Biochemist: A tryptophan sits in a loop near the N terminus of our target, the Legionella flagellar protein FlgN. What surrounds it, and how does our 91-residue minibinder meet it?

The target is: MAKNNTWYGLNLLPIYVEIVESQLEAAHAQLEKLQAAESQIEGIDPRTLMRLNKLYSSQKMDNWVFFDQCKQWRNSNPNTEQLRLIAYVEKNAAQLDLISRQILVLIESLQQKRRQEMADTGFDWLLKTFSGKSR

The starting binder is: MSIKYLVHLVKFNFKVYLRLAKKDPKIFKEERKRLYKDAKKLYAKVLEEYNEALEKGDPDSEEYIEELEEYLEELEKILEVLEEDIKKYEE

In silico complex, binder last:
Amino acid sequence: MAKNNTWYGLNLLPIYVEIVESQLEAAHAQLEKLQAAESQIEGIDPRTLMRLNKLYSSQKMDNWVFFDQCKQWRNSNPNTEQLRLIAYVEKNAAQLDLISRQILVLIESLQQKRRQEMADTGFDWLLKTFSGKSR
Amino acid sequence: MSIKYLVHLVKFNFKVYLRLAKKDPKIFKEERKRLYKDAKKLYAKVLEEYNEALEKGDPDSEEYIEELEEYLEELEKILEVLEEDIKKYEE
Repeated sequence: MAKNNTWYGLNLLPIYVEIVESQLEAAHAQLEKLQAAESQIEGIDPRTLMRLNKLYSSQKMDNWVFFDQCKQWRNSNPNTEQLRLIAYVEKNAAQLDLISRQILVLIESLQQKRRQEMADTGFDWLLKTFSGKSR
Repeated sequence: MSIKYLVHLVKFNFKVYLRLAKKDPKIFKEERKRLYKDAKKLYAKVLEEYNEALEKGDPDSEEYIEELEEYLEELEKILEVLEEDIKKYEE
């Protein structure tokens, strides 16, 4: 048993199903939104990307809570239906972990693109100024 | 267990609590009291670690200090909600 005795009983399995489904659905939607922003480059500001990075870094850590809670439930004599629900939570938590990692990789890519564009824009301004073209 | 893991466990269990409270806040008194007790103990532990890190003044621990500050802020918000609900539904 962990020192912090906040593990929940099998009677709360349905709530964990609700949470993992909700989080997975939100992660799917966020990934699609970021993929769209990648193709339409100026859709997401840098501060939003930083906040999303913090959010999904924290989400990855929360996935271990799903696995640890399921481990506790497996050791508490679950019936066949409860075992099926536990496996369902574990499966969805694994998918959530994968998508969270994809989101973080995409955020890194978008942040690098924006830094490069800002550098390039500054250079373009200098080039136009020194070449005698004014805009 | 590390402080980082314990904080995430409390935050996760607070999400569980919020869904339970939405359904019926009067039924889940035991879960609320247990979470409150665990969150208070963790807050004290994080505060102690934070103060010790500040006392050292090691520039390499600046990121760790900021992390602990965020944990304290998150735990304070959780404790405030739980304290309000305890007063509202258990008095």

Structural biologist: The target's Trp7 and Tyr8 border a helical surface that includes Ile15, Tyr16, Ile19, Trp64, Val65 and Phe66, along with acidic Glu18, Asp62 and Asp68. The binder lays its first helix across them. Every structure and outcome here is computed rather than measured. Each variant is compared with the template, the best design so far.

Biochemist: Take V10A/R19H/D38A. In the binder, Val10 has no stable target contact, Asp38 hydrogen-bonds to target Thr6, and Arg19 lies against target Ile15 and Ile19, pairs with Glu18 and hydrogen-bonds to Ser22. Does binding survive intact?

Structural biologist: No, it is predicted to weaken. His19 still reaches target Ile15 and Glu18, but without a salt bridge, and Ala38 only grazes target Asn5. Lost polar contacts may matter, though no single mutation can be blamed.

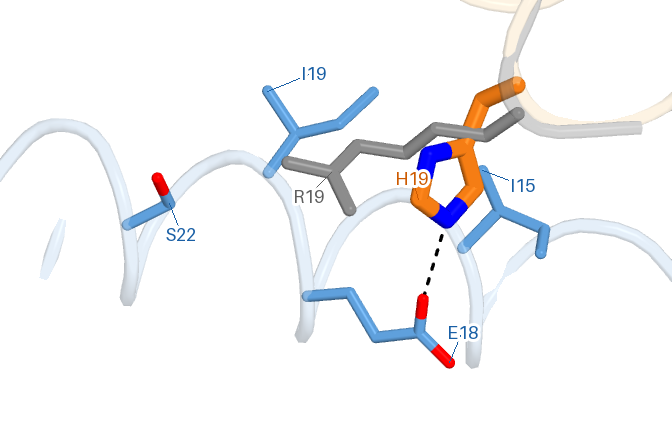
R19H, with the old side chain gray, the new one orange, and target Ile15, Glu18, Ile19 and Ser22 blue. Dashes in these pictures mark polar contacts in a single prediction; the description keeps to bonds found in a majority of the models.

Biochemist: R19A alone trims away that arginine, with the same partners. Does it weaken or strengthen the grip?

Structural biologist: Neither, the modelled grip is essentially unchanged. Ala19 just brushes target Ile15 and Ile19, so the arginine's contacts look dispensable. The previous loss probably came from histidine itself or the accompanying mutations. The starting design remains the template.

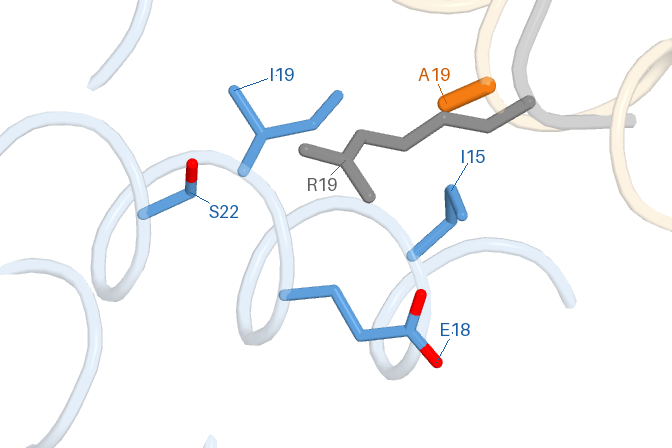
R19A beside target Ile15, Glu18, Ile19 and Ser22.

Biochemist: Binder His8 rests on target Ser58 and Met61 and hydrogen-bonds to Asp62. Evaluate H8L: better binder, worse, or equivalent?

Structural biologist: Worse, by prediction. Leu8 contacts target Met61 and Val65 but cannot hydrogen-bond to Asp62, which suggests that this carboxylate prefers a polar neighbour.

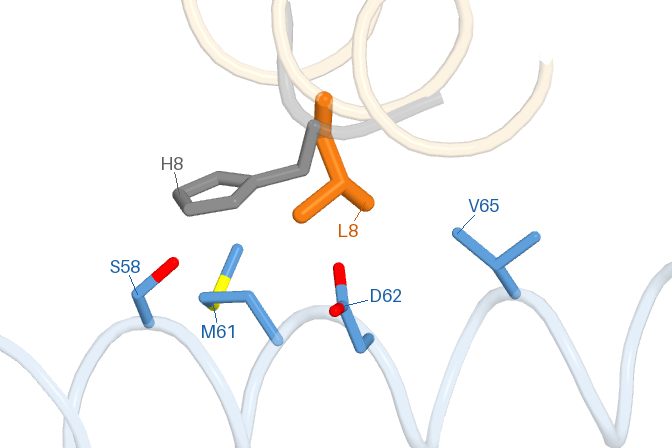
H8L among target Ser58, Met61, Asp62 and Val65.

Biochemist: Binder Leu9 nestles against target Trp7 and Val65. Is L9G likely to hurt the interaction?

Structural biologist: Yes, it is expected to hurt. Gly9 makes no lasting target contact. Losing the hydrophobic side chain is a likely cause, and glycine's flexibility may also destabilize the helix.

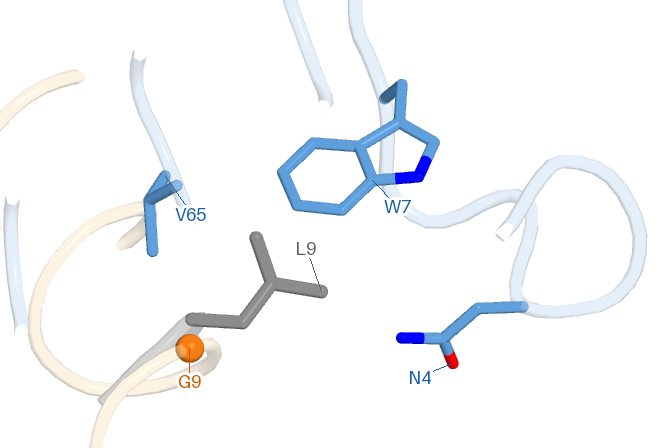
L9G with target Asn4, Trp7 and Val65.

Biochemist: Binder Phe12 sits among target Tyr16, Ile19, Val65 and Phe66. Is it true that F12L would leave binding unaffected?

Structural biologist: No, predicted binding rises, and this becomes the template. Binder Leu12 keeps all those partners except Val65, which binder Tyr5 now touches. The binder's Lys15 and Lys23 lose their salt bridges, so the gain may reflect an easier fit for a smaller hydrophobic side chain.

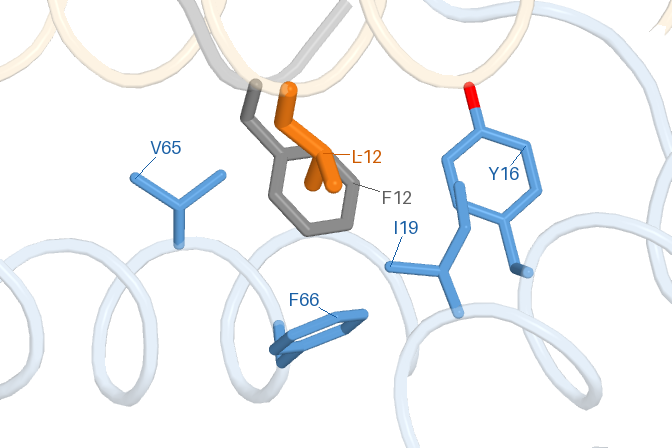
F12L among target Tyr16, Ile19, Val65 and Phe66.

Biochemist: Binder Tyr5 now contacts target Trp7, Met61, Trp64, Val65 and Asp68, hydrogen-bonding to the last. Does binding survive Y5R intact?

Structural biologist: No, it weakens sharply in the model. Of those partners, Arg5 keeps only Trp64, and it forms no salt bridge with Asp68. In this template, arginine apparently cannot replace the ring's broad packing.

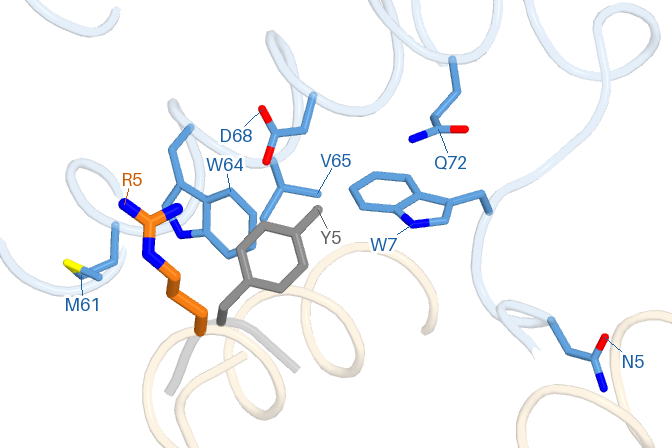
Y5R with target residues including Trp7, Met61, Trp64, Val65 and Asp68.

Biochemist: Binder Leu9 touches target Asn5, Trp7 and Val65 in this template. Does L9N weaken or strengthen the grip?

Structural biologist: It greatly weakens the predicted grip. Asn9 only skims target Trp7 and Val65. Asparagine is near leucine in size, but its polar amide probably suits those nonpolar surfaces poorly.

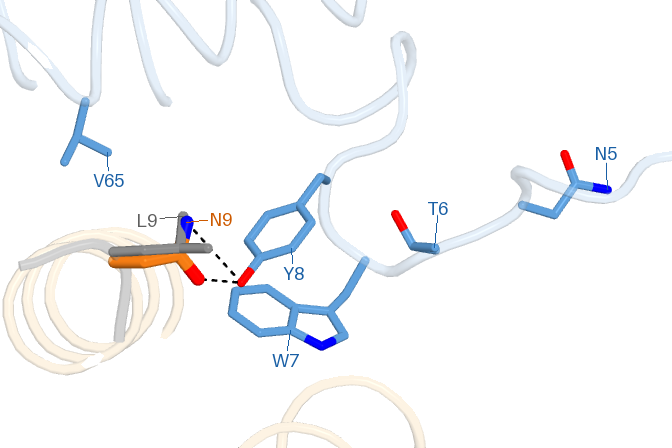
L9N beside target Asn5, Thr6, Trp7, Tyr8 and Val65.

Biochemist: Consider H8S/L12M/Y17E. Binder His8 meets target Ser58, Met61 and Asp62; binder Leu12 meets target Tyr16, Ile19 and Phe66; binder Tyr17 grazes target Tyr8. Better, worse, or equivalent?

Structural biologist: A better binder by prediction, and the new template. Ser8 keeps the hydrogen bond to target Asp62 and touches Trp64, Met12 adds target Val65, and Glu17 hydrogen-bonds to target Tyr8. Binder Lys11 also gains a hydrogen bond to target Ser58 and a salt bridge with Asp62. Flexible methionine packing and the added polar contacts could both help, but their contributions cannot be separated.

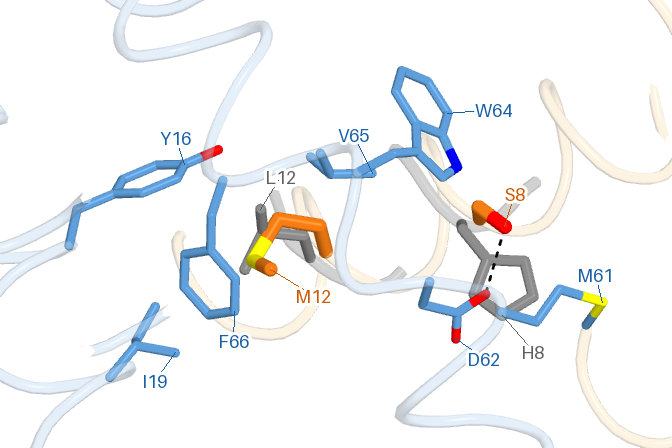
L12M and H8S with target Tyr16, Ile19, Met61, Asp62, Trp64, Val65 and Phe66.

Biochemist: Binder Val16 is surrounded by target Tyr8, Ile15, Tyr16 and Ile19. Is V16L likely to hurt?

Structural biologist: Yes, the computed loss is large. Leu16 gains target Leu12 but loses Ile19, and binder Asn13 loses a backbone hydrogen bond with target Tyr8. The longer side chain may be too big for a space that valine fits closely.

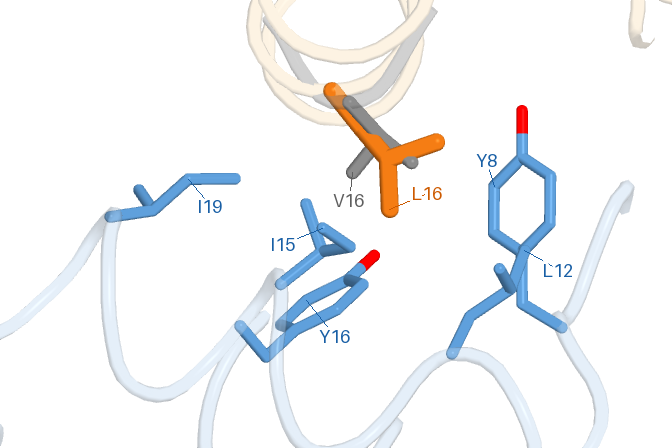
V16L among target Tyr8, Leu12, Ile15, Tyr16 and Ile19.

Biochemist: L9I/M12W/V16W changes that valine too, along with binder Leu9, on target Trp7, and binder Met12, on target Tyr16, Ile19, Val65 and Phe66. Would binding be unaffected?

Structural biologist: No, predicted binding drops steeply. The binder cannot be placed reliably, so there are no new contacts to describe. Two bulky indoles plausibly overcrowd the interface, and isoleucine's own effect is unknown.

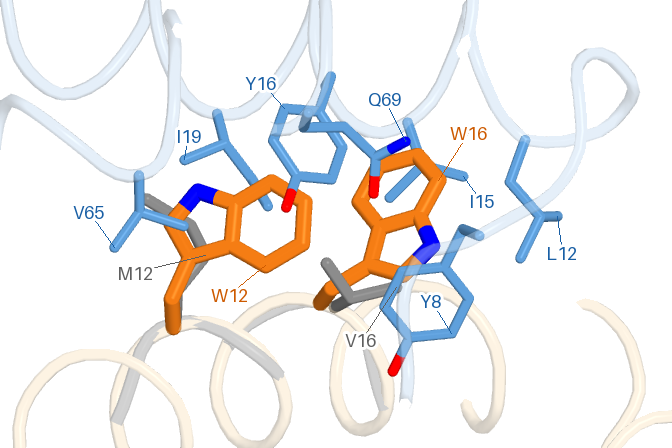
V16W and M12W laid onto the template's pose, with target Tyr8, Leu12, Ile15, Tyr16, Ile19, Val65 and Gln69.

Biochemist: Binder Asn13 and Glu17 both engage target Tyr8, while binder Arg34 brushes target Thr6. Does binding survive N13S/E17Y/R34Q intact?

Structural biologist: No, it is predicted to weaken. Ser13 only grazes target Trp7 and Tyr8, Tyr17 leans on Trp7, and Gln34 has no stable partner. Binder Val16 shifts from target Tyr8 to Trp7, which binder Leu9 loses. Together, the mutations seem to disturb how the target's loop is held.

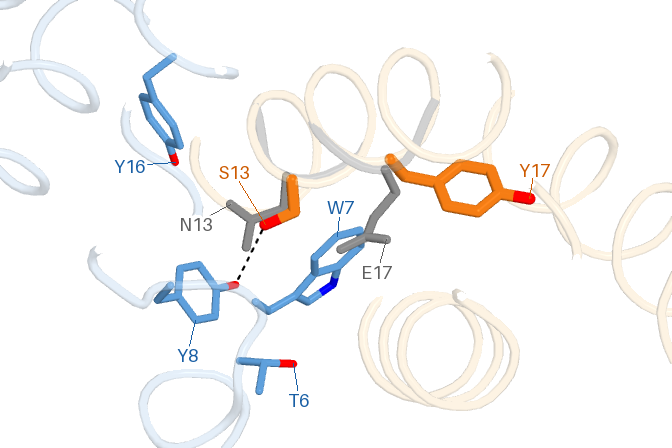
N13S and E17Y beside target Thr6, Trp7, Tyr8 and Tyr16.

Biochemist: In the current template, binder Tyr5 touches only target Trp64. Does Y5R weaken or strengthen the grip here?

Structural biologist: It strengthens the modelled grip and joins the template. Arg5 keeps target Trp64 and forms a salt bridge with Asp68. Earlier, the same mutation cost several contacts and made no such bridge. Here the tyrosine has less to lose, which likely helps explain the reversal.

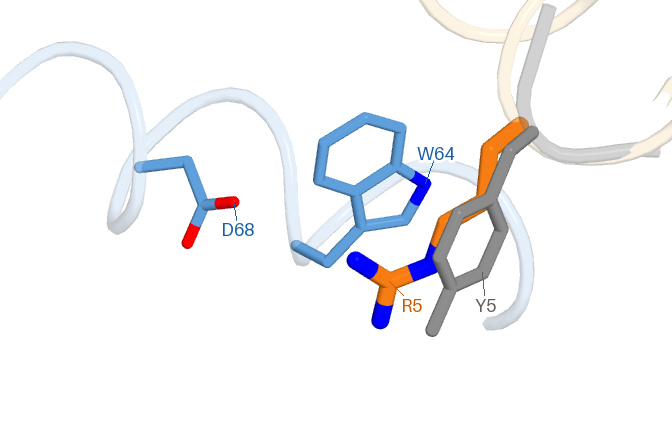
Y5R beside target Trp64 and Asp68.

Biochemist: Binder Leu6 touches target Met1. Binder Arg19 and Lys23 both lie on target Ile15 and pair with Glu18, and the arginine also reaches Ile19. Is L6F/R19M/K23T better, worse, or equivalent?

Structural biologist: Worse, as computed. Met19 keeps the arginine's packing, but Phe6 and Thr23 make no persistent target contact, and both salt bridges disappear. Since R19A was tolerated earlier, losing both charges together might be the cost, although phenylalanine could also contribute.

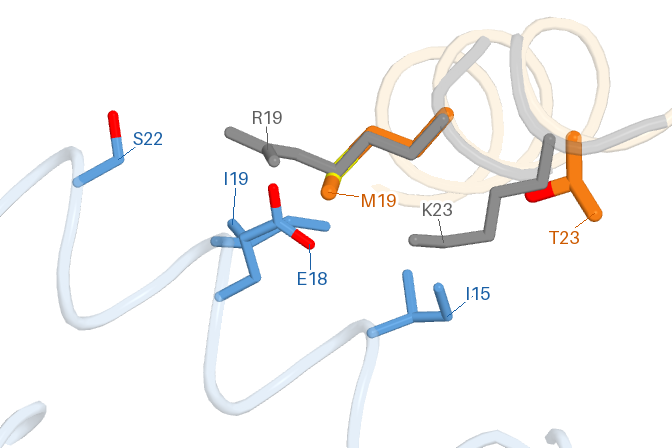
R19M and K23T with target Ile15, Glu18, Ile19 and Ser22.

Biochemist: L6Q alone replaces that binder leucine on target Met1. Is it likely to hurt?

Structural biologist: No, the predicted interaction stays about the same, and the template stands. Gln6 has no stable target contact, so touching target Met1 seems to count for little.

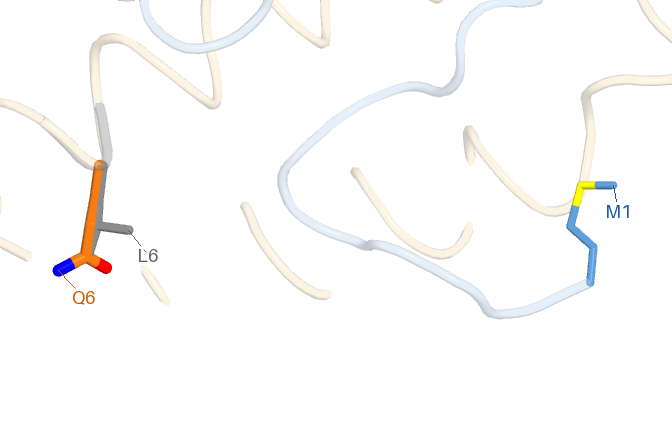
L6Q with target Met1.

Biochemist: Binder Lys4 lies against target Met61. Is it true that K4Q would leave binding unaffected?

Structural biologist: Yes, essentially unaffected in the prediction, so the template keeps lysine. Gln4 also rests on target Met61, suggesting that this contact needs no positive charge.

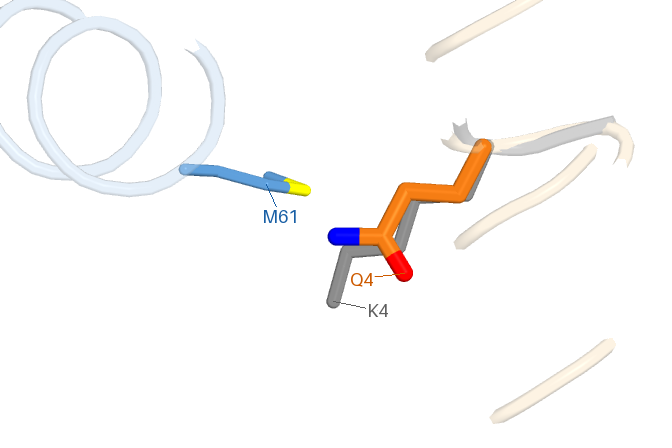
K4Q beside target Met61.

Biochemist: Binder Leu9 now contacts target Thr6 and Trp7. Does binding survive L9Y intact?

Structural biologist: No, it is expected to weaken. Tyr9 keeps both partners, adds target Asn5 and hydrogen-bonds to the backbone of Thr6. Those contacts do not explain the loss.

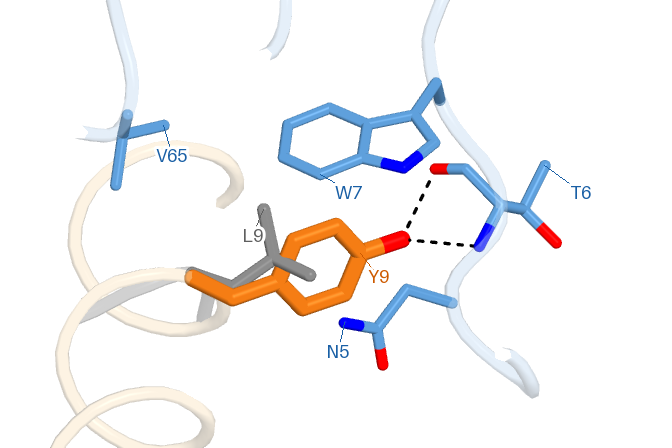
L9Y with target Asn5, Thr6, Trp7 and Val65.

Biochemist: Which design comes out best overall?

Structural biologist: The one carrying Y5R/H8S/F12M/Y17E, with position 12 reaching methionine by way of leucine. It is predicted to bind far better than the start, and its interface is modelled with confidence.

Its sequence is: MSIKRLVSLVKMNFKVELRLAKKDPKIFKEERKRLYKDAKKLYAKVLEEYNEALEKGDPDSEEYIEELEEYLEELEKILEVLEEDIKKYEE

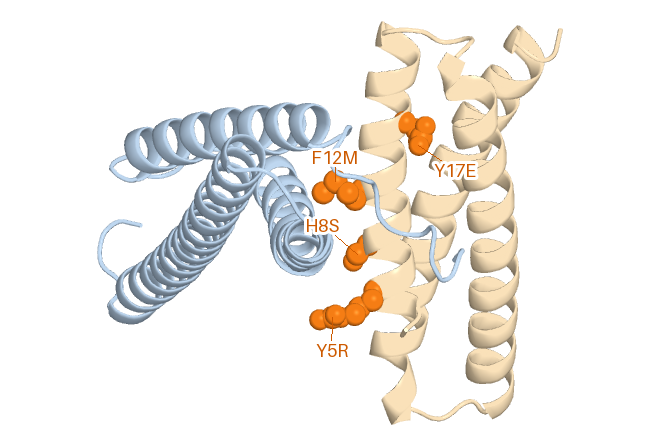
The final complex, with the target pale blue, the binder pale orange and side chains that differ from the start as orange spheres.

Biochemist: So what does this target want from a binder?

Structural biologist: The predictions favor a helix with moderately sized hydrophobic side chains at binder positions 9, 12 and 16. Leucine at 9, against target Trp7, beats glycine, asparagine and tyrosine. At 12, facing target Tyr16, Ile19 and Phe66, leucine beats phenylalanine, and methionine belongs to a further improved combination. At 16, beside target Tyr8 and Ile15, valine does far better than leucine.

Around that core, they favor polar partners: binder Ser8 and Lys11 for target Asp62, and binder Asn13 and Glu17 for the target's loop, though none of these is individually shown to help. Binder Arg5 helps where it pairs with target Asp68, but does much worse where it replaces a broadly packed tyrosine without making that pair. Binder positions 4 and 6 tolerate glutamine and 19 tolerates alanine, although keeping a positive charge near target Glu18 looks prudent.

They argue against leucine at binder position 8, extra bulk at 12 and 16, and assuming that more contacts make a better design.